# Designing a nanobody against a SnoaL-like protein

This site on a SnoaL-like domain-containing protein from Actinomycetota offers few large hydrophobic side chains to grip. A binder must work with a proline, threonines, glycine backbone and two arginines, balancing close packing against the cost of stripping water from polar groups.

Target sequence: MASQNIEAIRACYAGFRDRDVEGILSGMHPDVEWVHPDGMAKYGLGGTKLGHAGIKEFLAHVPTVLGGMKLSPQEFIEQGDRVIVLGTREVTSRTGTTATLNFVHSWTMRDGRATRMEDIFDTVAFHELIES

Starting nanobody: QVQLVESGGGLVQAGGSLTLSCVASGRTSSINSMGWFRQAPGKEREFVAAINLFVGVTNYADSVKGRFTISRDDAKNTVYLQMNSLKPEETAVYYCAASELDHPSERESQYDYWGQGTQVTVSS

In silico complex, binder last:
Amino acid sequence: MASQNIEAIRACYAGFRDRDVEGILSGMHPDVEWVHPDGMAKYGLGGTKLGHAGIKEFLAHVPTVLGGMKLSPQEFIEQGDRVIVLGTREVTSRTGTTATLNFVHSWTMRDGRATRMEDIFDTVAFHELIES
Amino acid sequence: QVQLVESGGGLVQAGGSLTLSCVASGRTSSINSMGWFRQAPGKEREFVAAINLFVGVTNYADSVKGRFTISRDDAKNTVYLQMNSLKPEETAVYYCAASELDHPSERESQYDYWGQGTQVTVSS
Repeated sequence: MASQNIEAIRACYAGFRDRDVEGILSGMHPDVEWVHPDGMAKYGLGGTKLGHAGIKEFLAHVPTVLGGMKLSPQEFIEQGDRVIVLGTREVTSRTGTTATLNFVHSWTMRDGRATRMEDIFDTVAFHELIES
Repeated sequence: QVQLVESGGGLVQAGGSLTLSCVASGRTSSINSMGWFRQAPGKEREFVAAINLFVGVTNYADSVKGRFTISRDDAKNTVYLQMNSLKPEETAVYYCAASELDHPSERESQYDYWGQGTQVTVSS
């Protein structure tokens, strides 16, 4: 059987794919830290957002910056309460230009729900897509 | 293919209110944002309002902020435009538009699908 943490994280990705915000949040503790690189602060998408309210604010802000995003998680590496996910995403600018960019998500889990997710990626490549 | 059908247009007195509806049908899973544009006689079509169907973030033309409200239904295939405090210069054909982009764009070139339009006439 797949681990309980990996199953929970896969359900979060399915929620993101299906545009199911409540499904995404059900995988998150109320005190979750939702973390993105400081290099995204220019677009209002950097730093730490707290709790379900912080995630909702983040997700609502994304369409003001991007035209779309499709995640393809490819590799799940689990040790204890940590899961590292490597994959690619198709990111679309507001004007319809699309690029395939790498991501790493660092998940910290407790009782089958996330207490932290940190998105780690090349912010220069991401900035170039946004500005295209 | 997506089809958009507007309804709710008509004649209203200045200062009055009107609600427009737009129903999307067909392959609606491909659309992520919807909006309203309008075209007065002899003028270019102009942006009114748009909404992301899933997270609900909106964008409004400056001329309608505070008076118009765009919203969507739970099924994410219908949008509404509540128009309050209508002015005679807002007489126009109002067009519904839909886009595969998440961004609720003010640029008509970003919209993939268009309705036939509904007439709104505001009498003084």

All structures and binding effects described here are computed, and however reasonable, none is measured. Numbering is sequential along each chain, and residues belong to the nanobody unless assigned to the target.

Initially, CDR2 residues N52, V55 and V57 together cover target A60, P63 and T64, while F54 lies against target R19. In CDR3, residues 101–104 gather around target P63 and G67, and Q110 meets target T95. Each candidate derives from the template, the best design so far.

## 1. N32P, F54Y, D102E, R107S

This candidate underperforms the starting template by a wide margin in silico. D102 originally forms a salt bridge with target R19 and a backbone hydrogen bond with target G67. Glutamate keeps the charge but may reach too far, although no reliable pose emerges to confirm this.

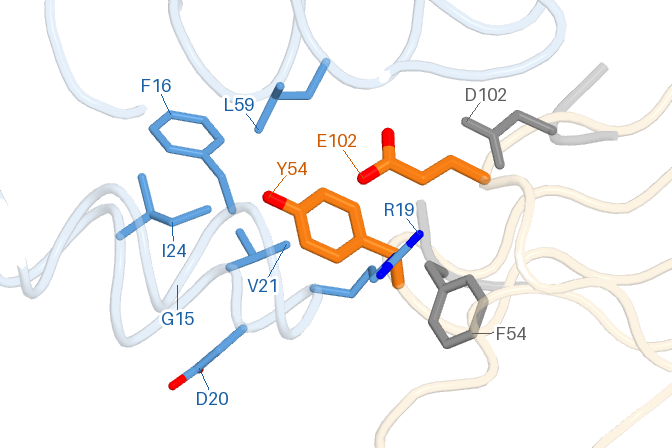
D102E and F54Y near target F16, R19 and L59, with old side chains gray, new ones orange and target residues blue. Dashes in these pictures mark polar contacts in a single prediction; some don't hold up in repeat predictions, and the text doesn't count them.

## 2. N32D, L101Y, H103L, R107L

Together, these replacements underperform severely in silico. The template's H103 hydrogen-bonds to the backbone of target P63, which a leucine side chain cannot do, and tyrosine may crowd target G67, where L101 sits. Both explanations are inferences, since the candidate's placement is uncertain.

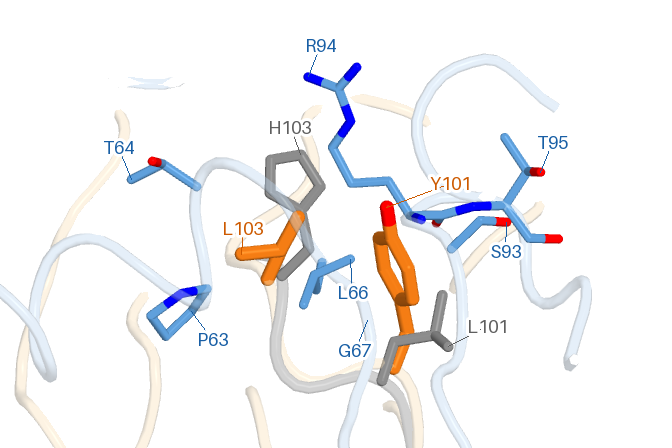
H103L and L101Y overlaid on the template's pose, near target P63, G67 and R94.

## 3. F54Y, E100H, P104M, R107Q

In silico, the template far outperforms this candidate. P104 normally rests on target P63, and methionine removes a ring that may hold CDR3 in shape. With four changes and no dependable complex, the cause stays open.

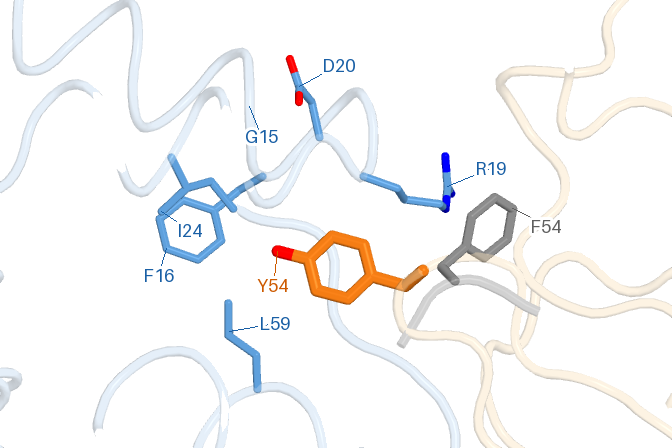
F54Y beside target F16, R19 and D20.

## 4. N52Y, F54A, V55N, D102E

This combination greatly underperforms in silico and cannot be placed with confidence. All four original residues touch the target. Alanine probably gives up packing on target R19, while asparagine brings a polar amide to where V55 meets the nonpolar target A60 and P63.

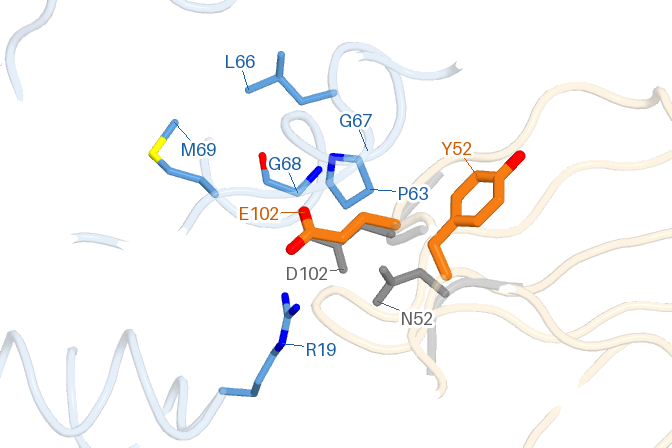
D102E and N52Y superimposed on the template's pose, with target R19, P63 and G67.

## 5. I31V, E108P

The pair roughly matches the template in silico and is not carried forward. Neither position 31 in CDR1 nor 108 in CDR3 contacts the target consistently, before or after, which may explain the tolerance.

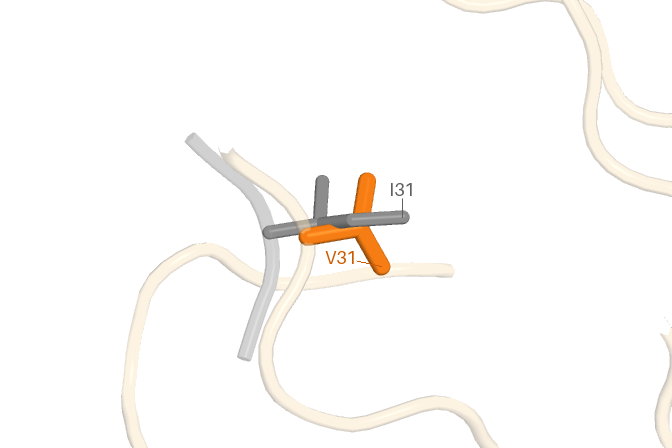
I31V, with no target residue near enough to draw.

## 6. F54W, E100Y, L101V, D102S

The resulting nanobody underperforms heavily in silico. Serine cannot reproduce the salt bridge from D102 to target R19, and valine may fall short of target G67, which L101 reaches. No trustworthy pose is available to separate these effects.

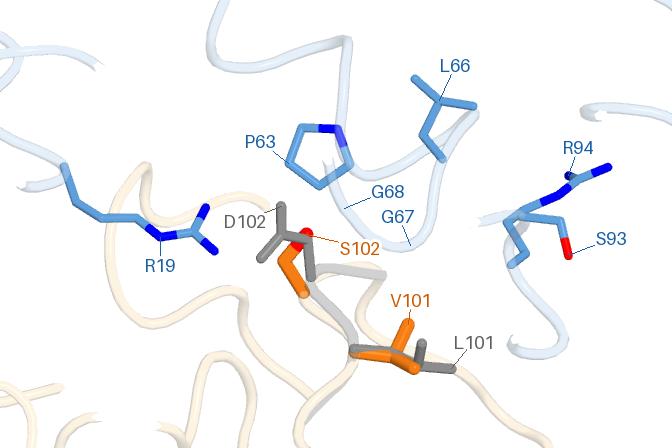
D102S and L101V laid over the template's pose, near target R19, P63 and G67.

## 7. P104R, Q110W

With these CDR3 replacements, the candidate underperforms sharply in silico. Larger side chains succeed P104, which contacts target P63, and Q110, which contacts target T95. Crowding or a loosened loop could explain why the binding geometry becomes unclear.

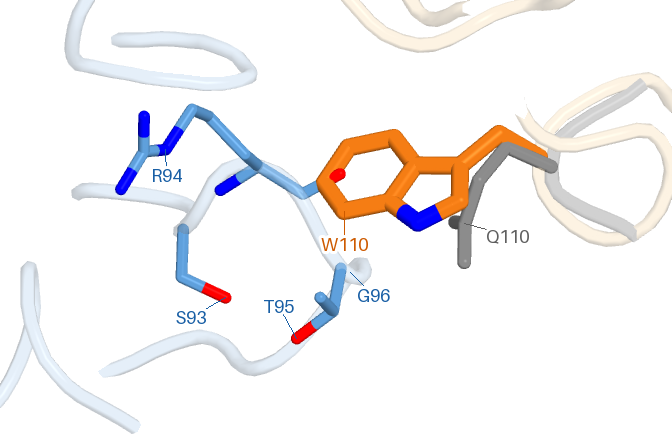
Q110W placed on the template's pose beside target R94, T95 and G96.

## 8. F54W, P104N

Here too, the template outperforms the candidate by far in silico, and no clear pose remains. Tryptophan enlarges the ring against target R19, while asparagine displaces the proline against target P63. Loss of P104 is shared with candidates 3 and 7, suggesting that its rigidity or packing matters.

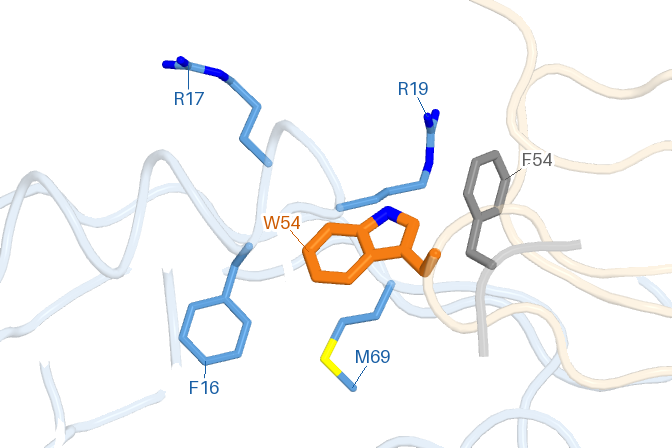
F54W near target F16, R17, R19 and M69.

## 9. F54Y, S109E

This pair outperforms the template in silico and takes its place. Y54 still lies against target R19, and E109 in CDR3 makes no lasting target contact. Elsewhere, H103 gains a backbone-to-backbone hydrogen bond with target G67, and Q110 bonds to the backbone of target R94. Packing is lost between N52 and target P63, D102 and target G67, and H103 and target T64.

CDR3 may be settling differently, though neither replacement can be credited alone. Tyrosine at 54, also present in candidates 1 and 3, is evidently acceptable in this setting.

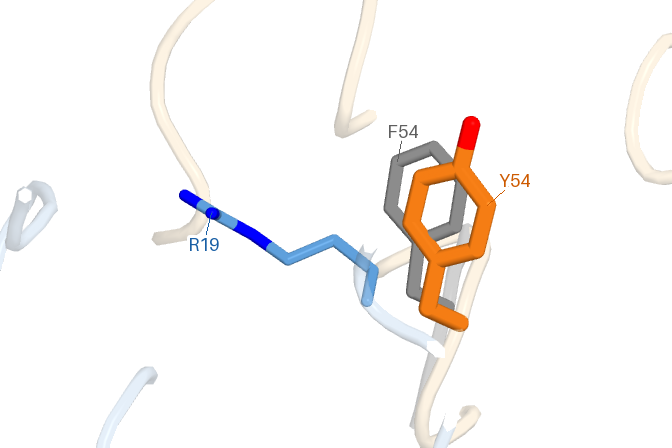
F54Y next to target R19.

## 10. V57R, L101W

Against the new template, this candidate underperforms drastically in silico. V57 fits against target P63 and T64, and L101 against target G67. Both replacements may be too bulky for such close approaches, but their contacts cannot be reliably modelled.

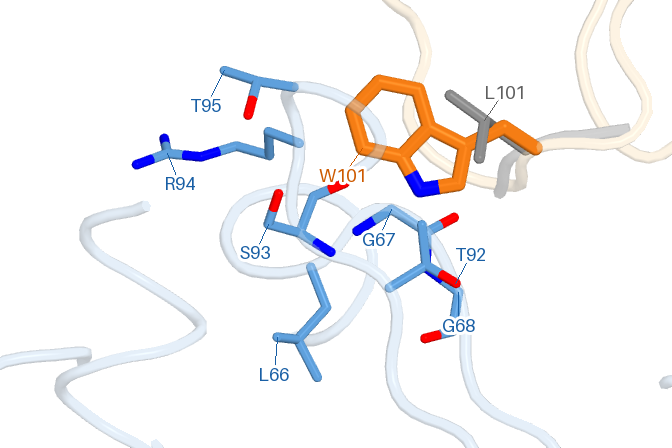
L101W overlaid on the template's pose, near target G67, T92 and R94.

## 11. N32I, Y54E, R107Y, Q110H

In silico, this set underperforms by a large margin, leaving the interface undefined. Histidine may miss the hydrogen bonds that Q110 makes to the backbone of target R94 and T95. The surroundings of target R19 also change, since Y54 leans on it and N32 in CDR1 grazes it.

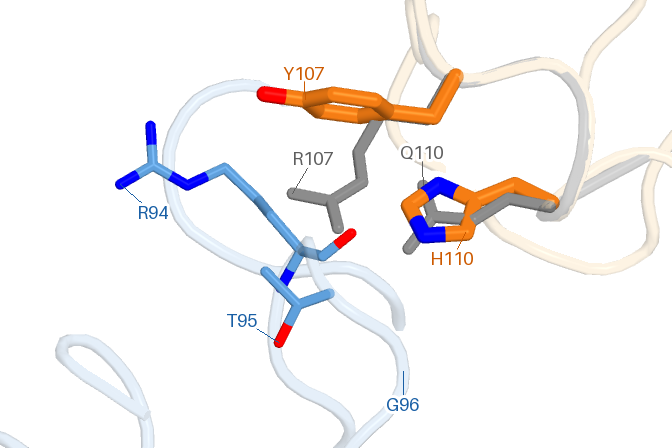
Q110H and R107Y superimposed on the template's pose, with target R94, T95 and G96.

## 12. Y54D, Q110L

These replacements outperform the template in silico, and both are carried forward alongside E109. D54 keeps the packing on target R19; its charge may suit the arginine, although no salt bridge is seen. L110 gives up glutamine's hydrogen bonds but stays against target T95, whose methyl group is a plausible partner for leucine.

N52 regains target P63, L101 adds target G96, and D102 shifts its packing from target P63 to G67, while H103 loses its backbone bond to target G67. The share due to each replacement is unknown.

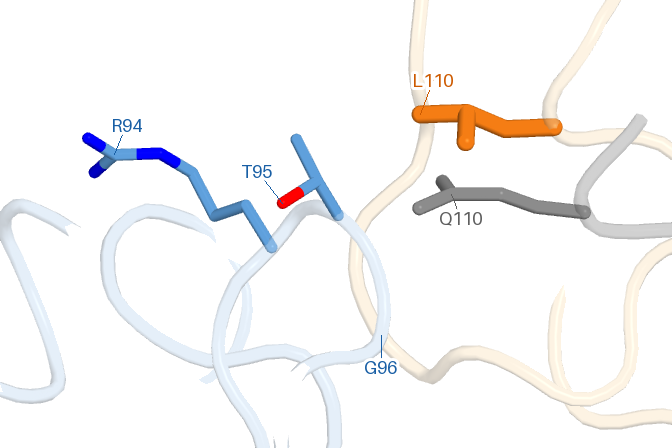
Q110L beside target R94, T95 and G96.

## 13. N32S, D54E, V57S, L110I

This candidate strongly underperforms the updated template in silico and yields no convincing complex. Serine offers less nonpolar surface than V57 to target P63 and T64. Even the conservative changes could matter, altering reach toward target R19 at position 54 and branching beside target T95 at 110.

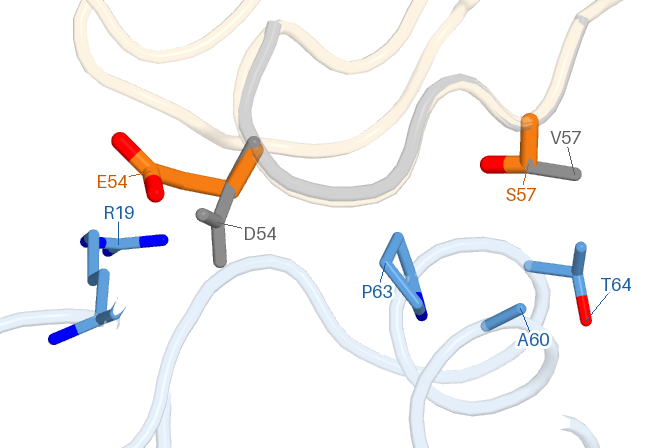
V57S and D54E laid over the template's pose, near target R19, P63 and T64.

## 14. N32S, L101F, P104V, L110V

The template greatly outperforms this variant in silico. L101, P104 and L110 contact target G67 and G96, P63, and T95, respectively. Their replacements remain nonpolar, yet the pose becomes uncertain, suggesting that shape matters, although N32S may also contribute.

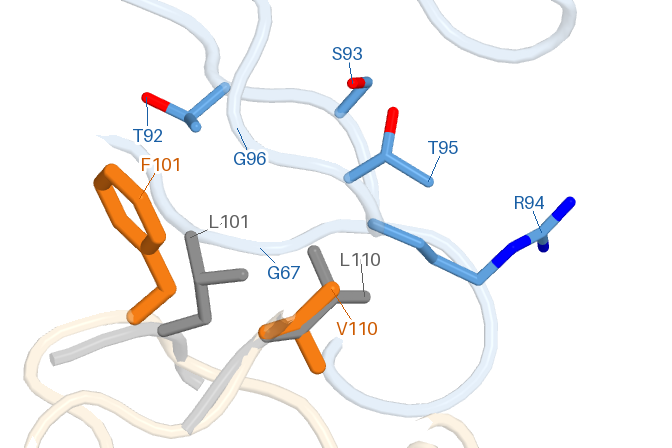
L101F and L110V placed on the template's pose, with target G67, T95 and G96.

## 15. N32V, L101Y

Combined, the two replacements underperform severely in silico, with no dependable pose. A rigid aromatic ring may fit poorly where leucine meets target G67 and G96. Valine also removes the amide of N32, which brushes target R19, so either change could be responsible.

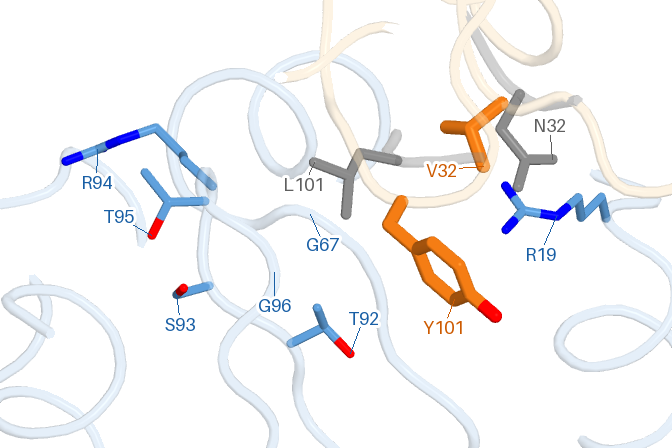
L101Y and N32V overlaid on the template's pose, near target R19, G67 and G96.

## 16. D54F, R107L, E108P, D112A

In silico, this candidate outperforms the template, and all four replacements are kept. The restored F54 contacts target R19, as D54 does in the template. L107 skims target R94 as well as T95, and removing a positive charge there may ease repulsion from that arginine. Positions 108 and 112 still lack steady target contacts.

L101 trades target G96 for T92, D102 moves its packing from target G67 to P63 and G68, and N52 leaves target P63. These shifts do not single out a cause.

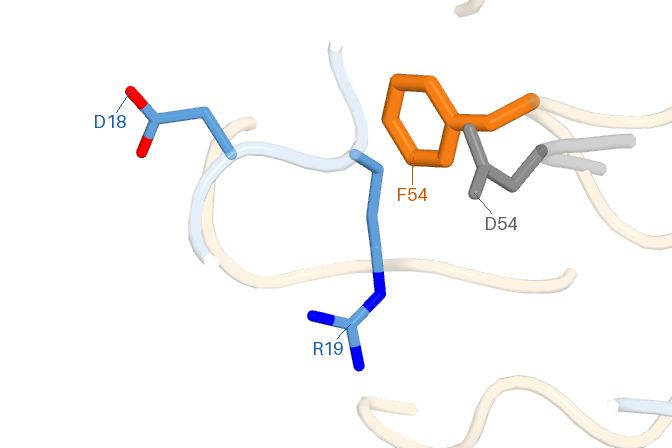
D54F beside target D18 and R19.

## What the predictions favor

Candidate 16 is the best design overall, far outperforming the start in silico with a confidently predicted interface. Its net replacements, R107L, E108P, S109E, Q110L and D112A, all lie in CDR3.

Final sequence: QVQLVESGGGLVQAGGSLTLSCVASGRTSSINSMGWFRQAPGKEREFVAAINLFVGVTNYADSVKGRFTISRDDAKNTVYLQMNSLKPEETAVYYCAASELDHPSELPELYAYWGQGTQVTVSS

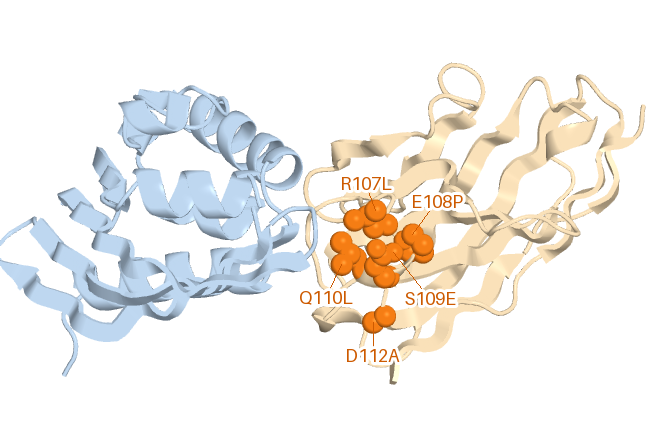
The final complex, with the target pale blue, the binder pale orange and side chains that differ from the start as orange spheres.

The predictions favor an intact CDR3 core: leucine at 101 against target G67 and T92, aspartate at 102 pairing with target R19, and histidine at 103 bonding to the backbone of target P63. Both D102 and H103 also form backbone hydrogen bonds with target G67. Proline at 104 may support this geometry.

Around that core, the models favor compact nonpolar valines at 55 and 57 for target A60, P63 and T64, and leucine at 110 for target T95. Position 54 is more permissive, meeting target R19 as phenylalanine, tyrosine or aspartate.

The predictions argue against changing residues 101–104, particularly adding aromatic bulk at 101, and against putting polar side chains at 55 or 57 or replacing N32. Each warning rests on combined replacements, so individual blame is uncertain. Predicted binding improves when the core is preserved and the later stretch of CDR3 is adjusted.